The target is Immunity protein 53 of a polymorphic toxin system.

Target sequence: MSIELKNSEGLEFYFSNIGWAFYLNIAIEYGWKEKGTLPPEGWEGQWNGAYDISEGQLVSEADAKNMASALEAYLVDPNKINVAKAMAKEFEKVCIPVDVDENDREFLTEYISFAKKSEFRIW

Starting minibinder sequence: HIFSFANASPAALVRFFRAIVKDAEGDKELVEKAKKYMLETAKEEYRPELRKAFDEIIDKYLN

Computed backbone of the complex, before any changes:
């Protein structure tokens, strides 16, 4: 089960569902101002701005860069493990164990590089 | 400032709940515990819209 991100150049990046939610929240803690996604092409009716559904909705270039900058701030924070543990503790309150990955630098560096290139759609 | 479900927006809570349900792999007990805790923790003014959204998510992924 995964979240697929795909940009206009055909590059792809993948998260688990929980991982995507986890790092969206980390990004918020580090200054990401979520503006909401834009509706997928051909969408009729009201759009809710969701990041966590798979409809082909658009994360704008500015929004993607803002999230990437927030995650860069997280990666250089000497306290990042304590922030990640606090977030994981909220998930434990709903009986979802989230292992804090102390070695997420390589994974997030790759996402940050992806998100800085262009807007992307969530599939 | 530390993130908590008590301070989260309705949109953020819906996002978290959807991720929980998508990964629960049909574990209805887990989903019901999460629903109860999140609704009890959320601000009272958000509870009607959250309950509706959470029930729609459950219907989509578990039923």
């Amino acid at each position: 089960m995964s979240i697929e991100l795909k940009n206009s150049e055909g590059l792809e990046f993948y998260f688990s569902n929980i991982g995507w939610a986890f790092y969206l929240n980390i990004a918020i803690e580090y200054g990401w101002k979520e503006k909401g996604t834009l509706p997928p092409e051909g969408w009729e009716g009201q759009w809710n701005g969701a990041y966590d559904i798979s409809e082909g909705q658009l994360v704008s270039e500015a929004d993607a860069k803002n999230m990437a900058s927030a995650l860069e701030a997280y990666l250089v924070d000497p306290n990042k493990i304590n922030v990640a543990k606090a977030m994981a503790k909220e998930f434990e309150k709903v009986c979802i164990p989230v292992d804090v990955d102390e070695n997420d630098r390589e994974f997030l560096t790759e996402y940050i590089s992806f998100a800085k290139k262009s807007e992307f759609r969530i599939w | 400032h530390i993130f908590s479900f008590a301070n989260a927006s309705p949109a953020a809570l819906v996002r978290f709940f959807r991720a929980i349900v998508k990964d629960a792999e049909g574990d209805k007990e887990l989903v019901e515990k999460a629903k109860k805790y999140m609704l009890e923790t959320a601000k009272e003014e958000y509870r009607p819209e959250l309950r509706k959204a959470f029930d729609e998510i459950i219907d989509k992924y578990l039923n």

Every structure and every change in binding described here is a computed prediction, not a measurement.

## Candidate 1: positions 3 and 18

With the binder swaps Phe3Tyr and Arg18Asn, the modelled interface deteriorates relative to the starting design, our first reference. Phe3, in a loop, rests against target Met87 and Glu90. Arg18, in helix 1, lies along target Ile53 and forms a salt bridge with target Asp52, which neutral asparagine cannot do. The candidate cannot be placed reliably, so its new contacts are unknown.

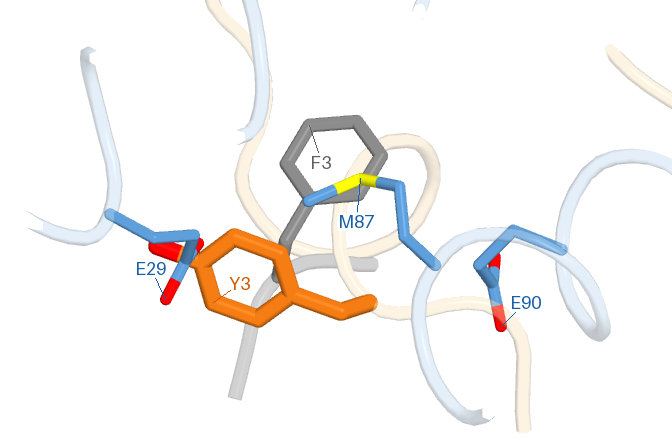
Phe3Tyr overlaid on the reference pose, with the old side chain gray, the new one orange, and target Glu29, Met87 and Glu90 blue. Dashes in these pictures mark polar contacts in a single prediction; the description keeps to bonds found in a majority of the models.

## Candidate 2: positions 3 and 15

Phe3Trp with Arg15Glu underperforms in silico. In the reference, Arg15 of helix 1 contacts target Leu24 and Asp52 and pairs with target Glu34. No dependable pose emerges, but glutamate would bring a negative charge near two acids, and tryptophan may crowd the loop.

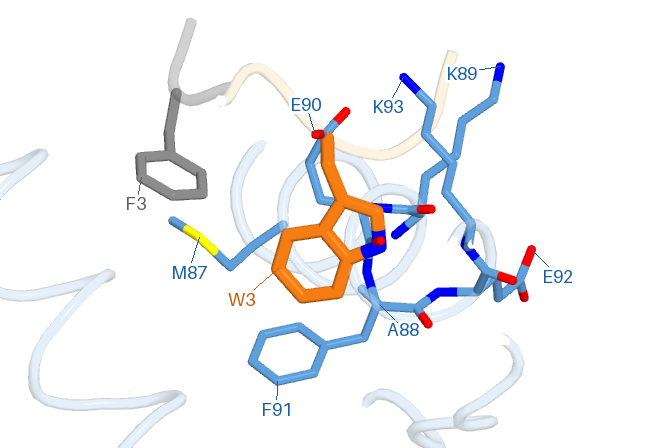
Phe3Trp overlaid on the reference pose, near target Met87, Glu90 and Phe91.

## Candidate 3: positions 18 and 30

Combining Arg18Lys with Leu30Arg is expected to hurt. Leu30, in binder helix 2, normally meets target Cys95 and Ile96, a nonpolar patch probably ill suited to arginine. Lysine keeps the charge at position 18 but shortens its reach. With the pose uncertain, either swap could be responsible.

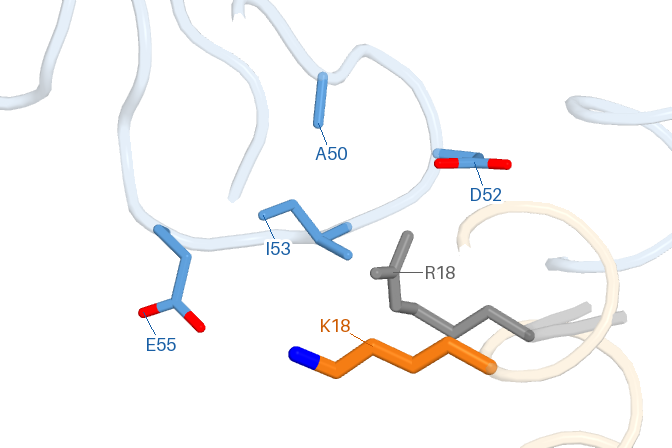
Arg18Lys beside target Asp52, Ile53 and Glu55.

## Candidate 4: positions 4 and 16

Ser4Arg plus Phe16Met is predicted to be damaging. The binder's loop residue Ser4 only grazes target Glu90, whereas Phe16 in helix 1 sits against target Ala21, Asn25 and Phe91. Flexible methionine may fit there less well than the ring, but there is no trustworthy pose to check, and the swaps are not separated.

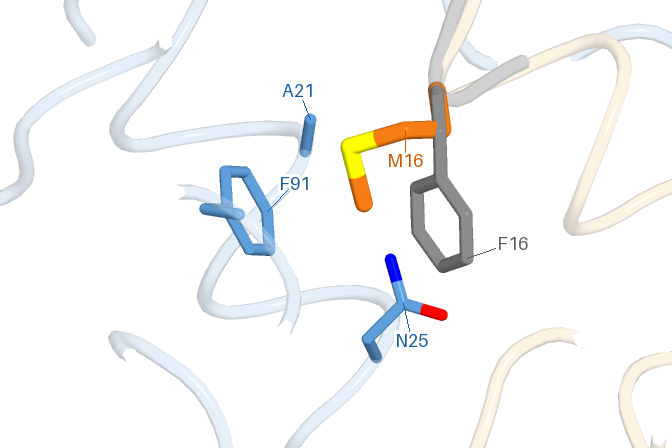
Phe16Met among target Ala21, Asn25 and Phe91.

## Candidate 5: positions 16 and 22

With Phe16Asn and Lys22Leu, the modelled interface improves greatly. Asn16 trades the ring's packing for a hydrogen bond to target Asn25, a natural match between amides. Further along helix 1, Leu22 still touches target Asn17 but lacks lysine's hydrogen bond to the backbone of target Asp52.

Elsewhere, binder Phe3 gains contact with target Ile28, and binder Asp23 loses its hydrogen bond to target Asn17. A smaller residue at position 16 may let the binder settle differently, although the credit belongs to the pair. Both swaps carry forward in the new reference.

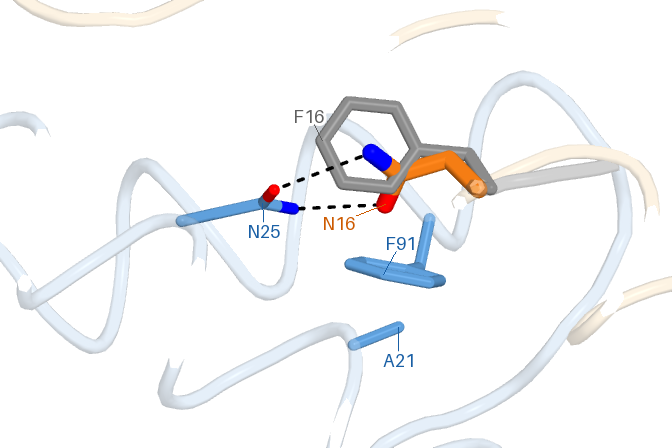
Phe16Asn among target Ala21, Asn25 and Phe91.

## Candidate 6: position 16

Asn16Lys underperforms badly in silico. It removes the amide that bonds to target Asn25, and the binder's placement becomes uncertain. A long, charged side chain is plausibly hard to accommodate beside the target's nonpolar Ala21 and Phe91.

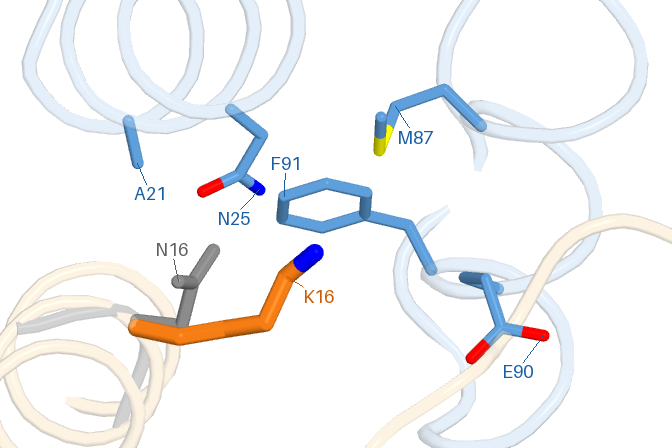
Asn16Lys overlaid on the reference pose, near target Ala21, Asn25 and Phe91.

## Candidate 7: positions 3 and 15

Phe3Tyr together with Arg15Val is expected to hurt substantially. In the current reference, Phe3 contacts target Asn25, Ile28 and Met87, while its backbone bonds to target Glu29. Tyrosine adds a hydroxyl that needs a partner, and valine cannot keep the salt bridge to target Glu34. Either might explain why no reliable pose appears.

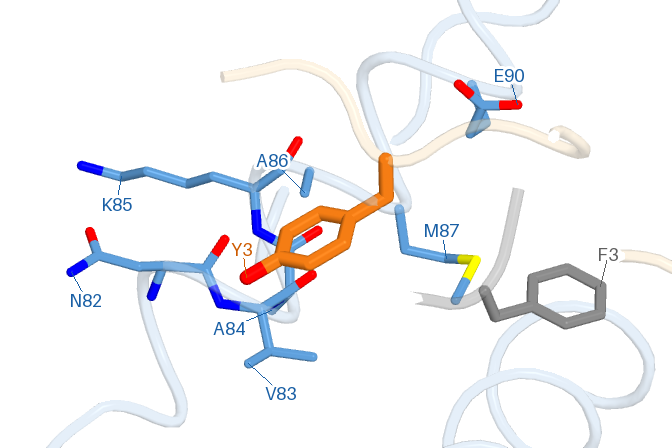
Phe3Tyr overlaid on the reference pose, near target Ala86, Met87 and Glu90.

## Candidate 8: position 12

Under Ala12Asn, the modelled interface deteriorates sharply. Ala12, in binder helix 1, merely brushes target Glu34, so its contacts do not explain the result, and the new pose is unresolved. Asparagine's polarity or its weak preference for helices may matter.

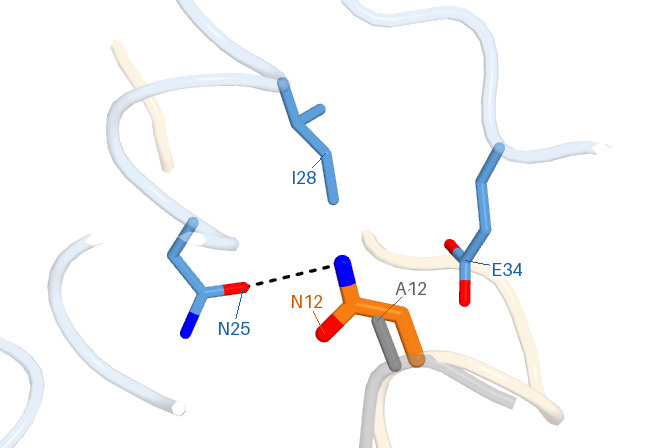
Ala12Asn beside target Asn25, Ile28 and Glu34.

## Candidate 9: position 22

Leu22Ser is predicted to be highly damaging. The binder's leucine leans on target Asn17, while serine offers much less surface and favors helices less. Both are plausible causes, though the candidate yields no firm pose in which to examine them.

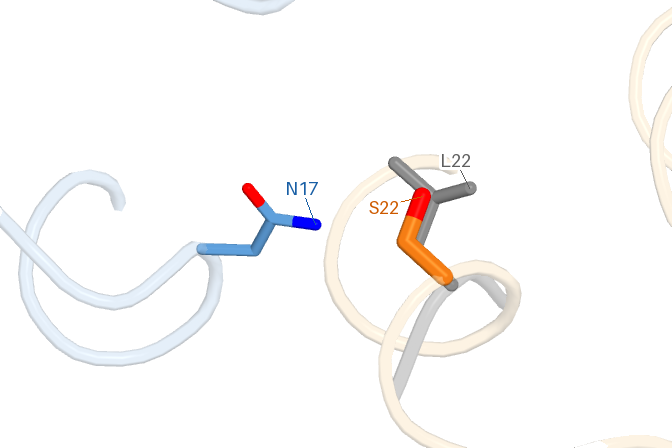
Leu22Ser next to target Asn17.

## Candidate 10: position 23

Asp23Pro underperforms by a wide margin in silico. Asp23 contacts target Ile18 from binder helix 1, but proline's contacts cannot be assigned. Proline lacks the backbone hydrogen that helical bonding uses, so it may distort this stretch.

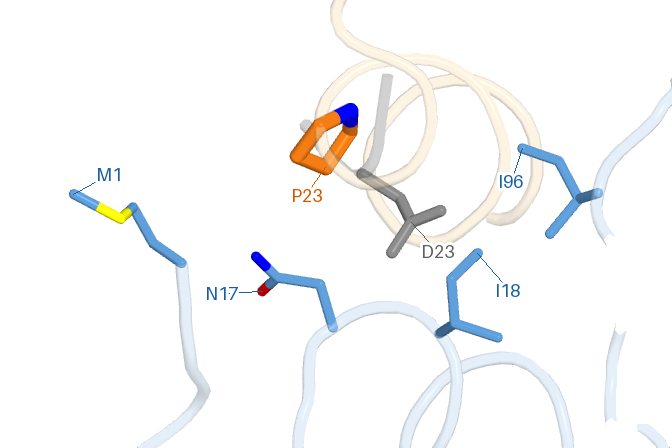
Asp23Pro overlaid on the reference pose, near target Asn17, Ile18 and Ile96.

## Candidate 11: position 5

The swap Phe5Leu is expected to hurt severely. From the binder's loop, Phe5 lies against target Glu90 and Val94 and bonds to that glutamate through its backbone. Leucine is also hydrophobic, yet leaves the pose in doubt, suggesting that the ring's size or flatness matters.

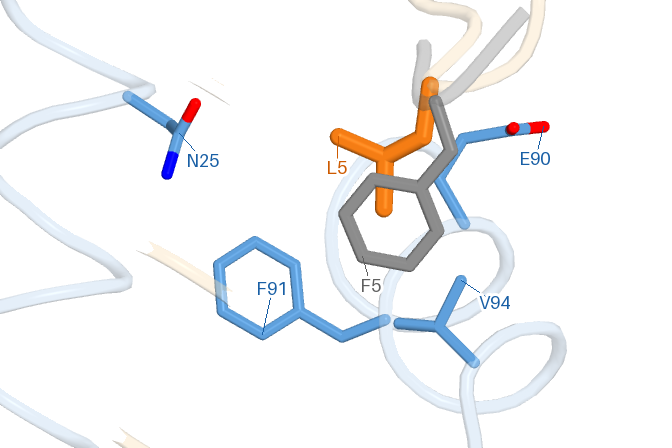
Phe5Leu among target Glu90, Phe91 and Val94.

## Candidate 12: positions 2 and 18

When Ile2Glu accompanies Arg18Lys, the modelled interface deteriorates greatly. The binder's loop residue Ile2 touches target Glu29, which could repel a glutamate. Lysine may also pair with target Asp52 less effectively than arginine's broad guanidinium group does. No reliable pose distinguishes these explanations.

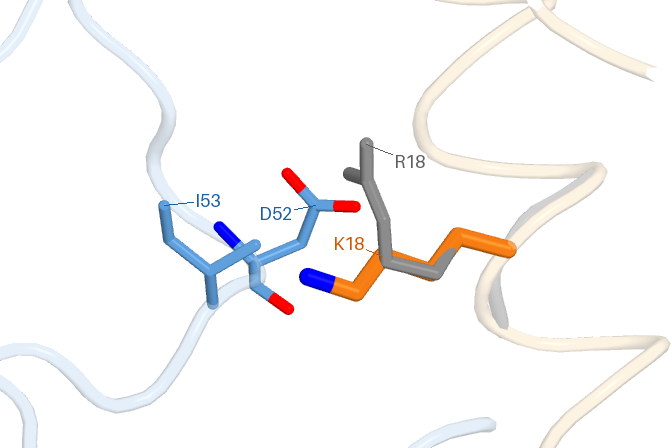
Arg18Lys overlaid on the reference pose, beside target Asp52 and Ile53.

## Candidate 13: position 18

On its own, Arg18Glu is predicted to be very damaging. Arginine supplies both packing against target Ile53 and a salt bridge to target Asp52. Although the new arrangement is uncertain, reversing the charge probably turns that attraction into repulsion.

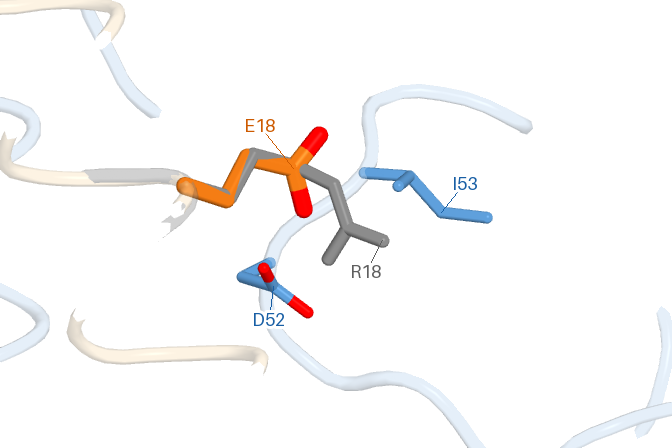
Arg18Glu overlaid on the reference pose, beside target Asp52 and Ile53.

## Candidate 14: position 12

Ala12Val outperforms the reference in silico. Where alanine skims only target Glu34, valine also reaches lightly to target Asn25 and Ile28. Binder Ala19 gains packing with target Asn17 and Ile18, while binder Phe3 loses it with target Ile28. Since valine's own contacts are faint, the benefit may come from a small shift in seating. This candidate becomes the reference.

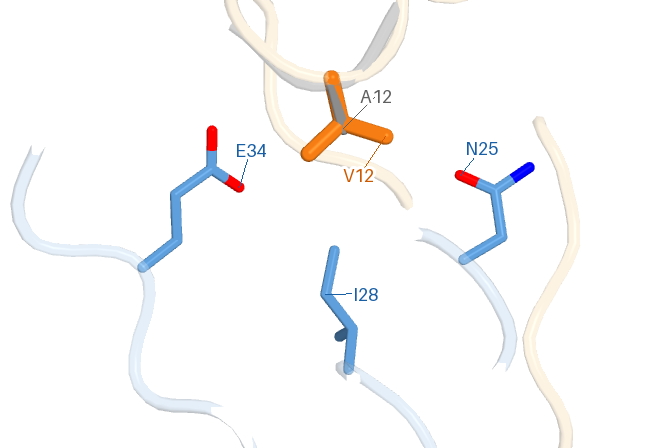
Ala12Val beside target Asn25, Ile28 and Glu34.

## Candidate 15: positions 4 and 15

Pairing Ser4Arg with Arg15Leu is expected to hurt greatly. Leucine could in principle pack with target Leu24, but cannot form a salt bridge with target Glu34. A new arginine near target Glu90 evidently brings no rescue and may itself interfere. The pose remains undetermined.

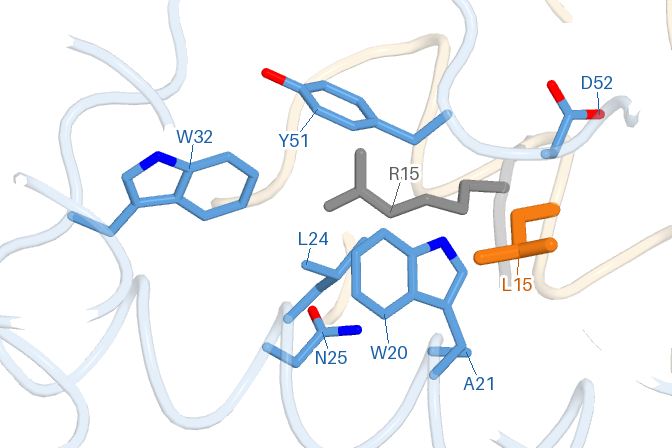
Arg15Leu among target Leu24, Trp32, Tyr51 and Asp52.

## Candidate 16: positions 12 and 23

Val12Ala with Asp23Glu is predicted to be advantageous. One methylene longer than aspartate, Glu23 keeps contact with target Ile18 and also reaches target Ile96, while Ala12 stays peripheral. Binder Ile2 and Phe3 regain target Glu29 and Ile28, respectively, and binder Arg15 adds a hydrogen bond to target Asn25. Binder Ala19 and Leu22 lose packing with target Asn17 and Met1, respectively.

This candidate becomes the reference. It differs from candidate 5 only by Asp23Glu, so that swap accounts for the predicted gain between those two designs.

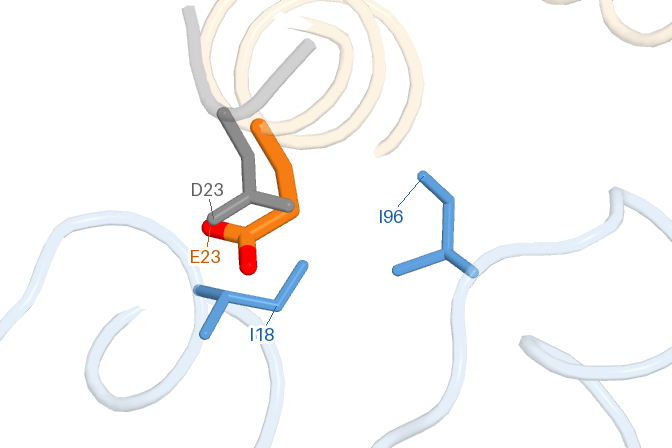
Asp23Glu beside target Ile18 and Ile96.

## Candidate 17: positions 2 and 23

Ile2Pro plus Glu23Asp is predicted to be tolerated, with essentially no change, so the reference stays. Pro2 makes only glancing contact with target Glu29, and Asp23 no longer reaches target Ile96. Binder Ile20 loses target Phe91, but binder Met38 gains target Val94, which may compensate. Glutamate's advantage could therefore depend on the surrounding sequence.

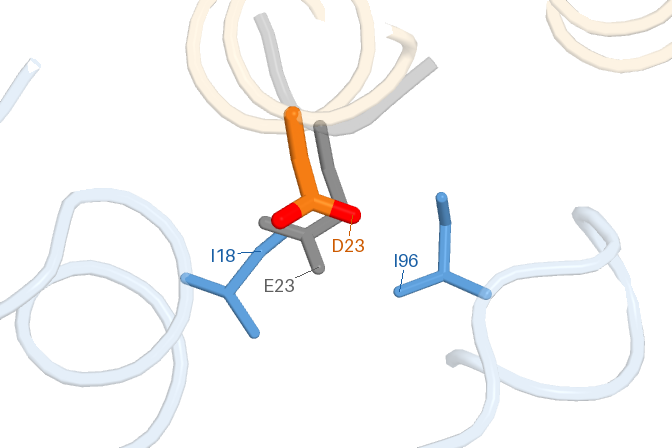
Glu23Asp beside target Ile18 and Ile96.

## Candidate 18: positions 3 and 22

With Phe3Asn and Leu22Ser, the modelled interface deteriorates steeply. The swaps remove the ring lying against target Asn25, Ile28 and Met87 and the leucine against target Asn17, and no convincing pose remains. Leu22Ser alone is very unfavorable in candidate 9, so the share due to Phe3Asn is unknown.

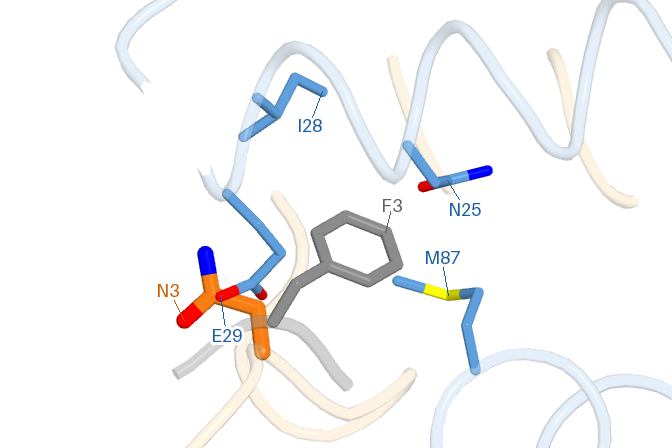
Phe3Asn among target Asn25, Ile28, Glu29 and Met87.

## Candidate 19: positions 19 and 23

Ala19Lys combined with Glu23Gln underperforms heavily in silico. Ala19, in binder helix 1, lightly touches target Asn17, Ile18 and Ala21, where lysine may lack room. Glutamine keeps the length that reaches target Ile96 but drops the charge. The placement is unreliable, and neither swap is tested alone.

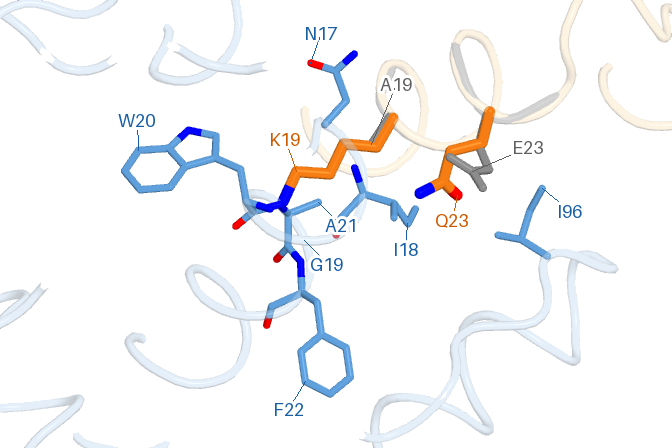
Glu23Gln and Ala19Lys overlaid on the reference pose, near target Asn17, Ile18, Ala21 and Ile96.

## What the target asks of a binder

The best design is candidate 16, which carries Phe16Asn, Lys22Leu and Asp23Glu. It far outperforms the starting design in silico, and its interface is predicted with confidence.

Final sequence: HIFSFANASPAALVRNFRAIVLEAEGDKELVEKAKKYMLETAKEEYRPELRKAFDEIIDKYLN

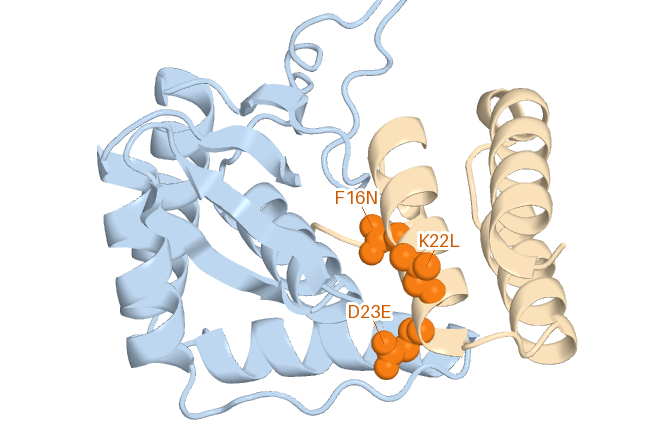
The final complex, with the target pale blue, the binder pale orange, and side chains that differ from the start as orange spheres.

The predictions favor arginines at binder positions 15 and 18, facing target Glu34 and Asp52, and phenylalanines at loop positions 3 and 5, covering target Ile28, Met87, Glu90 and Phe91. Single swaps support this at positions 5 and 18, while positions 3 and 15 change only in paired swaps.

Along binder helix 1, they also favor a small amide at 16 for target Asn25, leucine at 22 against target Asn17, and glutamate at 23 reaching target Ile18 and Ile96, although aspartate does about as well alongside Pro2. Position 12 suits alanine or valine, and position 19 probably needs to stay small. Binder Ile20, Leu30, Ala34 and Tyr37 cover the largely nonpolar patch around target Val94 and Ile96, though alternatives there are scarcely explored.

The modelled results argue against acids facing the target's acids, lysine at 16, asparagine at 12, proline at 23, and trimming Phe5 to leucine or Leu22 to serine.